Reading a Nanobody Interface One Replacement at a Time

The target is the Plasmid stabilization system protein from Conexibacter, possibly one domain of it, and the binder is a nanobody, numbered sequentially along its chain.

Target sequence: MPEIRVAAAAAEDLRELILTHELPPDTPQRVAGRLSPLRRFPKLGPALDGRWAGTRYVLGPWSWLVIVYEYDASADVVTVLTMRDARRVDAPTSS

Starting nanobody sequence: QVQLQESGGGLVQPGGSLTLSCAASGYTLSLDFVGWFRQAPGKENEGVAAIDLLGGSITYADSVKGRFTISRDNAKDTVYLRMNSLKPEDTAIYYCASFDLTSSSPDGTEYWGQGTQVTVSS

Predicted complex (target, then binder):
Amino acid sequence: MPEIRVAAAAAEDLRELILTHELPPDTPQRVAGRLSPLRRFPKLGPALDGRWAGTRYVLGPWSWLVIVYEYDASADVVTVLTMRDARRVDAPTSS
Amino acid sequence: QVQLQESGGGLVQPGGSLTLSCAASGYTLSLDFVGWFRQAPGKENEGVAAIDLLGGSITYADSVKGRFTISRDNAKDTVYLRMNSLKPEDTAIYYCASFDLTSSSPDGTEYWGQGTQVTVSS
């Protein structure tokens, strides 16, 4: 099963979102729950394109929360790169 | 108590087709994640197909791409695995699992069915 790593930038993004959106104290645990299927299906998330090419995403505990990750098949490692509010104009899922 | 029940397994000849069903009882299936898994004799459990019910994304193991299709019935708490062009190596016990990711547990709450046997033999 792939290893799941969380980049420092993604952890900081989550802390910022918790503060700015007044999210529940158990938000980190809910996010971890949304990542757990990637240990069995690392390619579950749709591929992103454009400036995000080479990455994938899954939605967090709320459909507005986008969790961007990459999967390195040769190393069998999932790395969470950033977490973004999908409702912002610069979000990875914006067209 | 939450129960998942697989059905639709059986004996089929190579090249045949089966459709497996995964139905929940005791609660409405979460909008999180449902996966099909299989275990052949002497082998580890492997993921076959999955659907993220929240975002609608679908993935397949490379060994079944183009032959298997996962789908859901929006009116029922049922997920299907349509299996075409079956091969002897698809012989296994097939399990569905639902991962209720609304739980505050770090791993979420996993619900597993009892399994249904699929045998592909001439």

Every structure and every outcome below is computed; nothing here has been measured in a laboratory.

1. Suppose S103, in the nanobody's CDR3, becomes alanine. Does S103A help, hurt or do nothing? It is predicted to be beneficial, and A103 is carried forward. The serine has no lasting contact with the target, and the alanine only grazes the target's Q29. The clearer change is elsewhere: the nanobody's W112 now lies against the target's R40. That contact may contribute, but the link to position 103 is indirect.

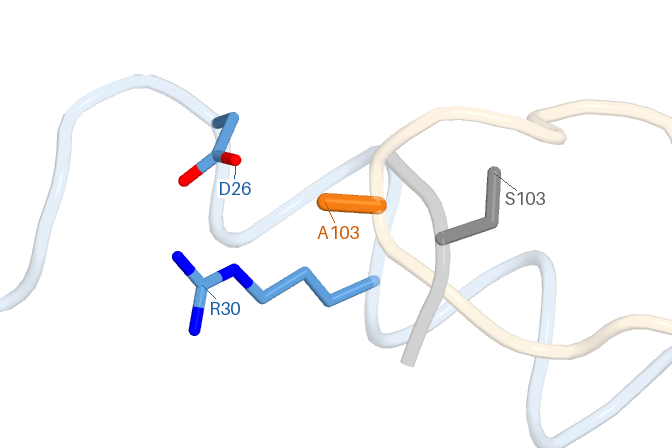
Close-up of S103A, with the old side chain in gray, the new one in orange and the target's D26 and R30 in blue. Throughout, dashed lines are the polar contacts of just the one model drawn; the description keeps to bonds found in a majority of the models.

2. L54 sits in CDR2. What follows if L54G removes its side chain altogether? The modelled interaction gets weaker, so L54 stays. In the best design so far, this leucine rests against the target's R34, covering the carbon-rich part of that long side chain. Glycine has nothing to put there, and the model no longer places the nanobody with confidence. The lost nonpolar bulk is a likely reason.

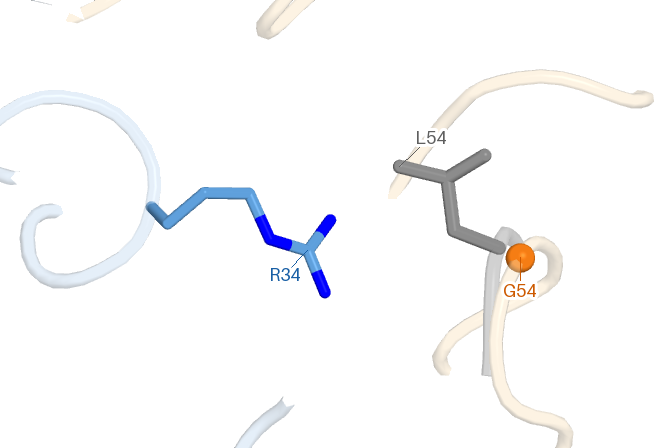
Close-up of L54G, with the target's R34.

3. D52, also in CDR2, can be made neutral with hardly any change in size. How much could D52N matter? It is computed to be strongly unfavorable, and D52 is kept. The aspartate forms a salt bridge with the target's R34 and also touches the target's L44. Asparagine is nearly the same size but carries no charge, so it cannot form that salt bridge. Losing the charge probably explains much of the drop, though the variant's own placement is too uncertain to read contacts from.

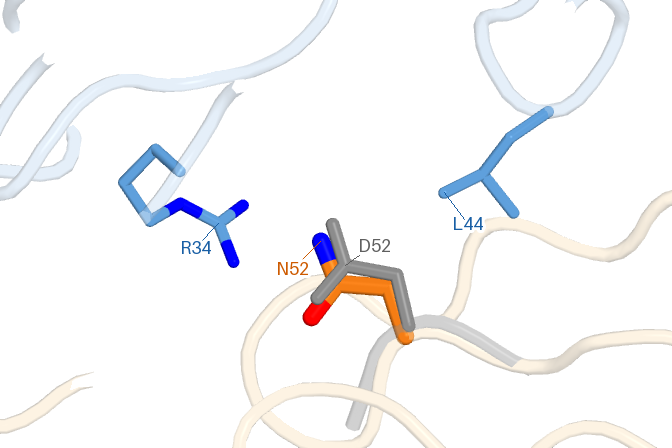
Close-up of D52N, the variant laid onto the earlier design's pose, with the target's R34 and L44.

4. Now two glycines are replaced by large side chains: G35F in CDR1 and G108R in CDR3. Is there room for them? This variant is predicted to be strongly deleterious, and both glycines stay. G35 lightly touches the target's F41, and G108 lightly touches the target's S36. With both replacements in place, the predicted docking is no longer reliable. Crowding is a reasonable suspicion, but the pair alone cannot show which replacement is responsible.

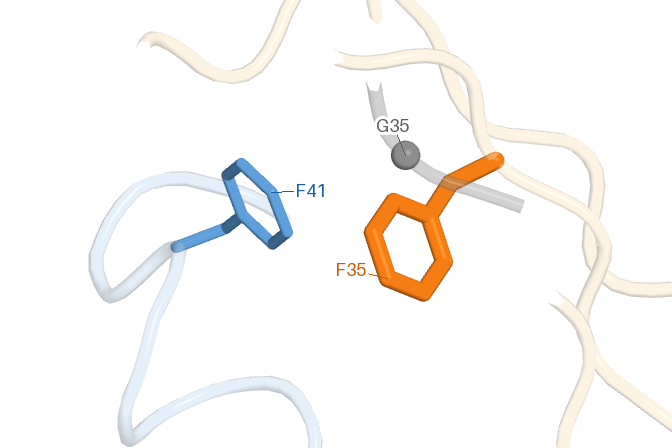
Close-up of G35F, with the target's F41.

5. F33 is in CDR1 and P106 in CDR3. Can F33M/P106Q keep the interface, given that methionine is still nonpolar? The variant is computed to be unfavorable, and neither replacement is kept. F33 lies against the target's P37, F41 and L44, a nonpolar cluster, while P106 rests on the target's Q29. Methionine lacks the aromatic ring and glutamine is polar, so either change could weaken the fit. The model gives no dependable pose, and the two effects cannot be separated.

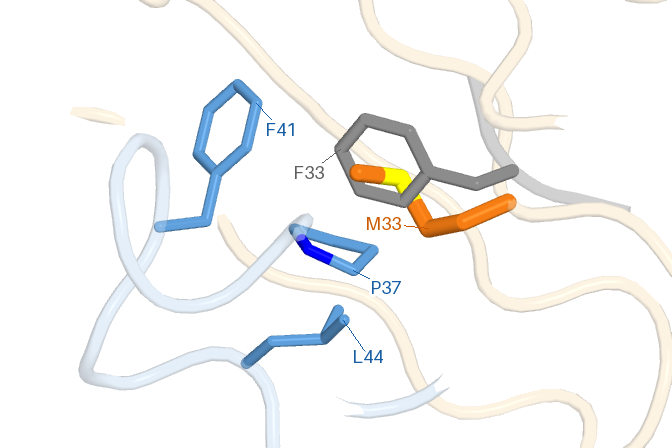
Close-up of F33M, with the target's P37, F41 and L44.

6. What if position 33 takes a positive charge while A50, in CDR2, grows larger, as F33R/A50I? The modelled interaction gets much weaker, and the best design so far is unchanged. F33 faces the target's P37, F41 and L44, and the small A50 also lies against F41. Arginine brings charge to a nonpolar cluster on a target surface that already holds several arginines, which is a plausible reason for the loss. The bulkier isoleucine may share the blame.

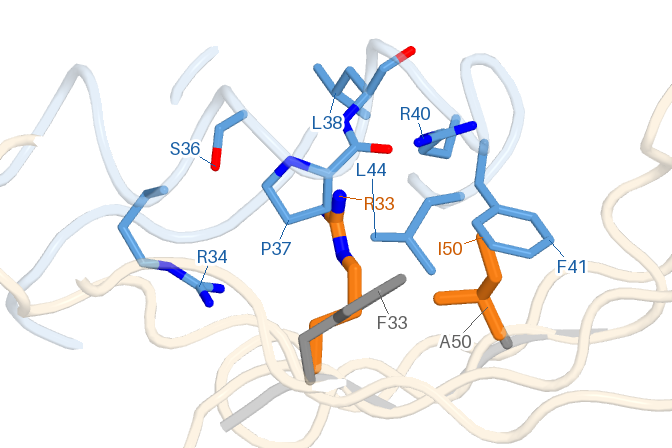
Close-up of F33R and A50I, the variant laid onto the earlier design's pose, with the target's R34, S36, P37, L38, R40, F41 and L44.

7. S57, in CDR2, can become threonine, which keeps the hydroxyl and adds one methyl group. Is S57T too small a change to notice? It is predicted to be deleterious, and S57 stays. The serine sits against the target's P46. With threonine, the prediction loses its confident placement, so no new contact can be trusted. The added bulk may be unwelcome at this spot, since the hydroxyl itself is preserved.

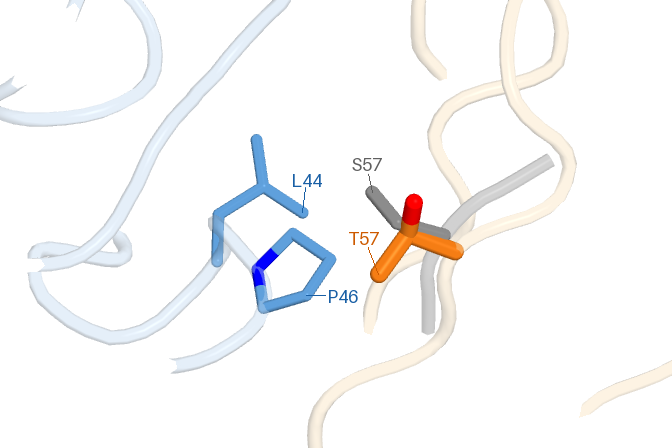
Close-up of S57T, with the target's L44 and P46.

8. F99 is in CDR3. Does adding a hydroxyl to its ring, as F99Y, improve matters? The replacement is computed to be favorable, and Y99 is carried forward. Phenylalanine touches the target's S36, P37 and R40; tyrosine keeps S36 and P37 but gives up R40. Around R40 the partners change: the nanobody's N45 now hydrogen-bonds to it through both backbone and side chain, while E110's salt bridge and W112's contact disappear. With gains and losses together, the contacts don't settle why the total improves.

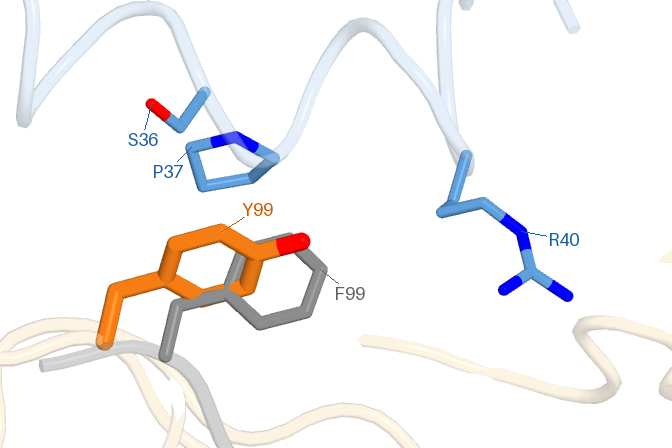
Close-up of F99Y, with the target's S36, P37 and R40.

9. Next come L54I in CDR2 and L101P in CDR3, made together. Would reshaping one nonpolar side chain and putting a proline in a loop pay off? The pair is predicted to be beneficial, and both I54 and P101 are carried forward. I54 keeps the leucine's contacts with the target's R34 and L59. P101, however, loses the contacts L101 made with the target's G33 and R34. The contacts therefore don't explain the gain, and neither replacement can claim it alone.

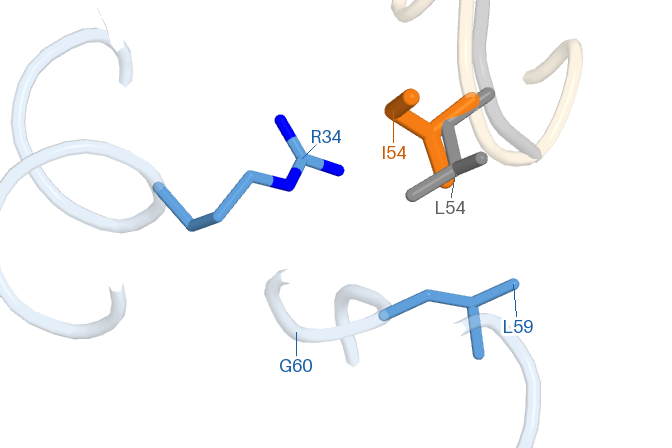
Close-up of L54I, with the target's R34, L59 and G60.

10. Three replacements arrive at once: T59H in CDR2, with Y99H and D107G in CDR3. Do two histidines and a glycine add up to progress? The variant is predicted to be neutral, and none of the three is kept. H59 holds T59's contacts with the target's F41, K43 and L44, and its side chain adds a hydrogen bond to K43's backbone. H99 keeps S36 and P37 and adds G33. D107 loses its salt bridge with the target's R39, though G107's backbone bonds to S36. E110 regains its salt bridge with R40 as N45 loses its hydrogen bonds there. These exchanges may roughly cancel.

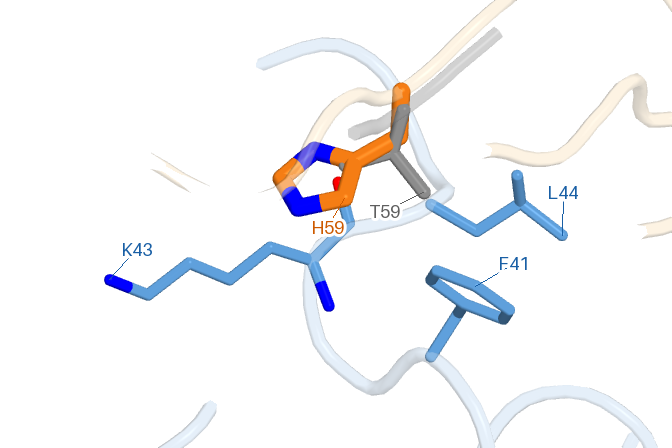
Close-up of T59H, with the target's F41, K43 and L44.

11. D32 is in CDR1. What happens when D32Q removes its charge and S57V removes a hydroxyl in CDR2? The modelled interaction gets weaker, so D32 and S57 remain. D32's salt bridge with the target's R34 shrinks to a light touch from the uncharged glutamine. V57 still meets P46 but loses the serine side chain's hydrogen bond to L44's backbone. E110 and W112 gain contacts with R40, yet N45 loses its bonds there and T59 leaves K43. The lost charge is a likely contributor, but the pair doesn't isolate it.

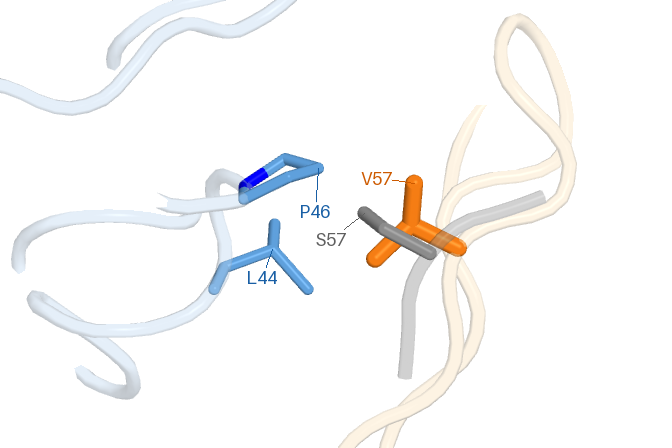
Close-up of S57V, with the target's L44 and P46.

12. L31, in CDR1, has a close relative in isoleucine. Does L31I change anything? It is computed to be about neutral, and it is not adopted here. Neither side chain has a lasting contact with the target, which fits the small effect. The nanobody's D107 does lose its salt bridge with the target's R39 in this model, but without a clear cost.

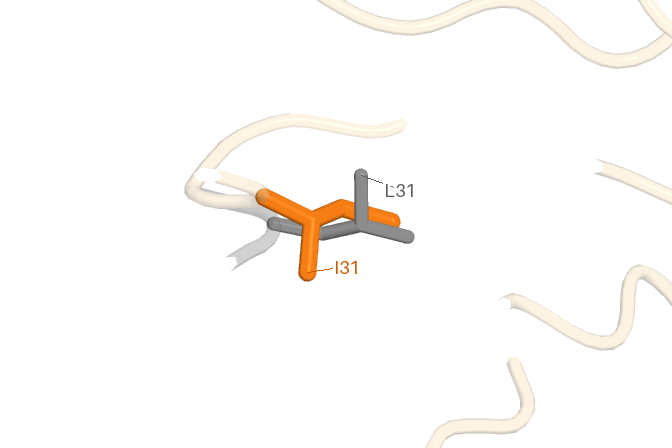
Close-up of L31I, where no target residue is near enough to be drawn.

13. Could that same L31I do better in company, joined by D107G and G108R in CDR3? The variant is predicted to be beneficial, and I31, G107 and R108 are all carried forward. Yet none of the three new residues holds a lasting contact with the target, and D107's salt bridge with the target's R39 is gone. The contacts offer no explanation. Since L31I alone is about neutral, the gain probably depends on the CDR3 changes or on the combination.

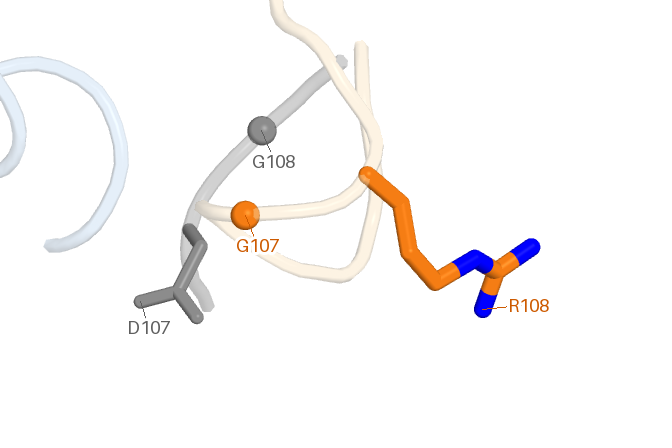
Close-up of G108R and D107G, the old binder laid onto the new pose, where no target residue is near enough to be drawn.

14. P106 returns, this time as P106Y. Does a large aromatic side chain in CDR3 find something useful to hold? The replacement is predicted to be neutral, and P106 stays. Proline rests against the target's A32. Tyrosine keeps that contact, reaches the target's I4 as well, and its backbone hydrogen-bonds to S36. The added contacts bring no clear predicted gain, a reminder that more contacts need not mean a better design.

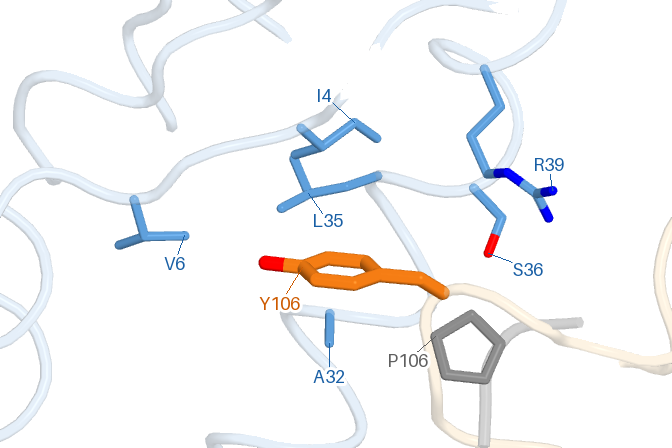
Close-up of P106Y, with the target's I4, V6, A32, L35, S36 and R39.

15. D52 can also keep its charge and grow longer. Is D52E a safe exchange? It is computed to be strongly unfavorable, and D52 stays. The glutamate still forms a salt bridge with the target's R34 and still touches L44, so charge alone is not enough. The extra length may suit this tight position poorly. S57 also loses its hydrogen bond to L44's backbone.

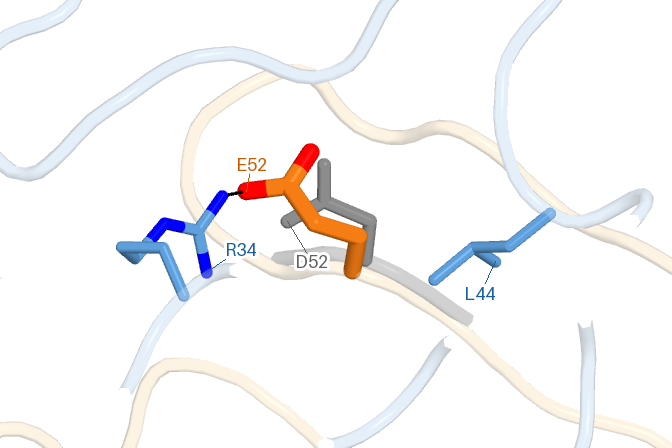
Close-up of D52E, with the target's R34 and L44.

16. How much does the S57 side chain matter if S57G simply deletes it? The variant is predicted to be neutral, and S57 is retained. Serine's hydrogen bond to the backbone of the target's L44 is lost, and its contact with P46 fades to a slight touch. That bond therefore seems to add little to the predicted strength.

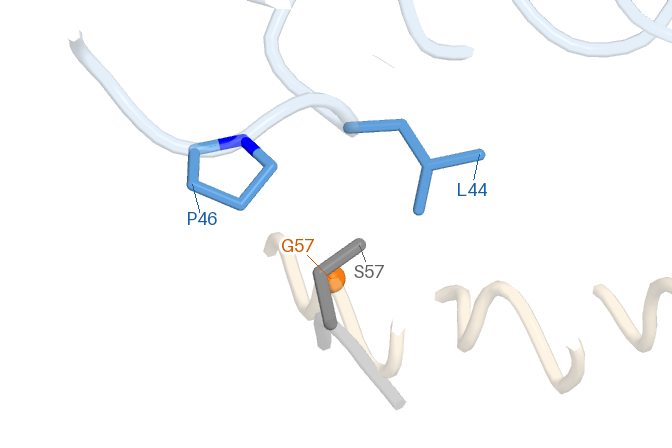
Close-up of S57G, with the target's L44 and P46.

17. G35 is tried again, now as G35N in CDR1 with S104V in CDR3. Is a smaller, polar side chain easier to accept at position 35? The modelled interaction gets much weaker, and both original residues stay. G35 lightly touches the target's F41, and S104 lightly touches Q29. The variant has no trustworthy placement. Added size at position 35 is again a plausible cause, though S104V is not ruled out.

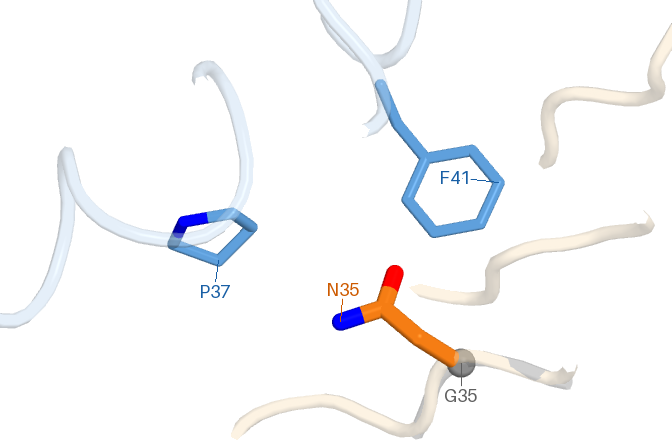
Close-up of G35N, the variant laid onto the earlier design's pose, with the target's P37 and F41.

18. Finally, S57G is combined with Y99L, which takes the aromatic ring out of CDR3. Does the interface miss it? The pair is predicted to be neutral, and neither replacement is adopted. L99 still lies against the target's S36 and P37, while G57 only brushes L44 and P46. Nonpolar contact at position 99 may be sufficient without a ring.

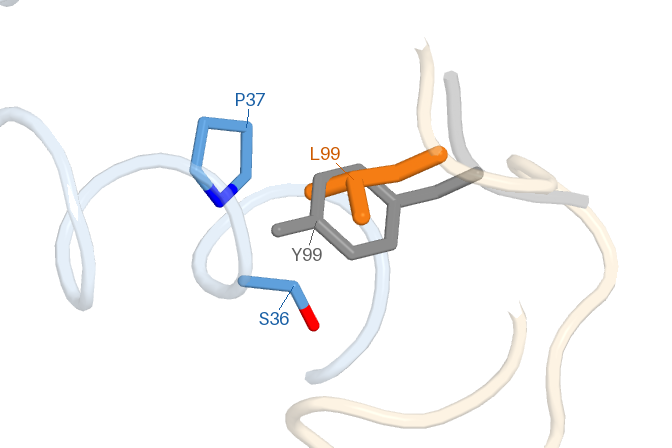
Close-up of Y99L, with the target's S36 and P37.

The overall best is the design reached with L31I/D107G/G108R, which also carries S103A, F99Y, L54I and L101P. It is predicted to be far better than the starting nanobody, with a confidently modelled interface.

Final nanobody sequence: QVQLQESGGGLVQPGGSLTLSCAASGYTLSIDFVGWFRQAPGKENEGVAAIDLIGGSITYADSVKGRFTISRDNAKDTVYLRMNSLKPEDTAIYYCASYDPTASSPGRTEYWGQGTQVTVSS

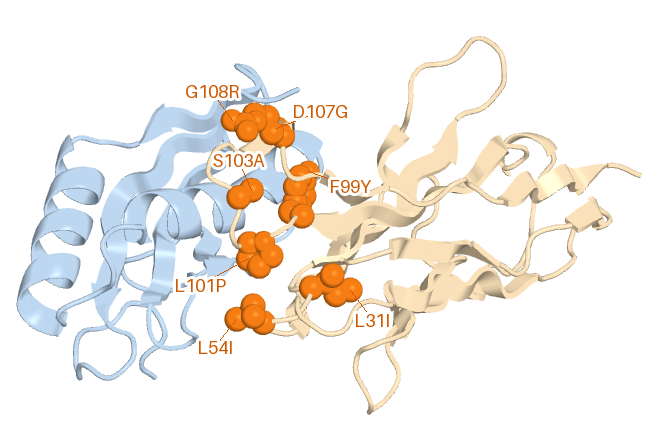
The whole final complex, target in pale blue and binder in pale orange, with the side chains that differ from the start as orange spheres.

What does this target want from a binder? The predictions favor an acidic side chain facing the target's R34, above all aspartate at position 52: both the neutral asparagine and the longer glutamate are strongly unfavorable. D32 likely helps with the same arginine, though its only test came with S57V.

Beside that charge, the target's P37, F41 and L44 call for nonpolar contact. F33 supplies it, and both variants that replace it do worse, each alongside a second change. Position 54 needs a nonpolar side chain: glycine is unfavorable, while isoleucine belongs to a favorable pair. At position 99, tyrosine is favored over phenylalanine, and histidine or leucine appears only in neutral combinations.

Small residues matter too. Position 57 accepts serine or glycine, but threonine is unfavorable and valine belongs to an unfavorable pair. Glycine is the safer choice at position 35, and alanine at position 50, although their replacements were never tested alone. Position 106 tolerates proline or tyrosine.

The predictions advise against removing or lengthening the acid at 52, placing positive charge at 33, or adding bulk at 35 and 57. They also caution against counting contacts: D107's salt bridge proves dispensable, and some favorable changes touch the target hardly at all.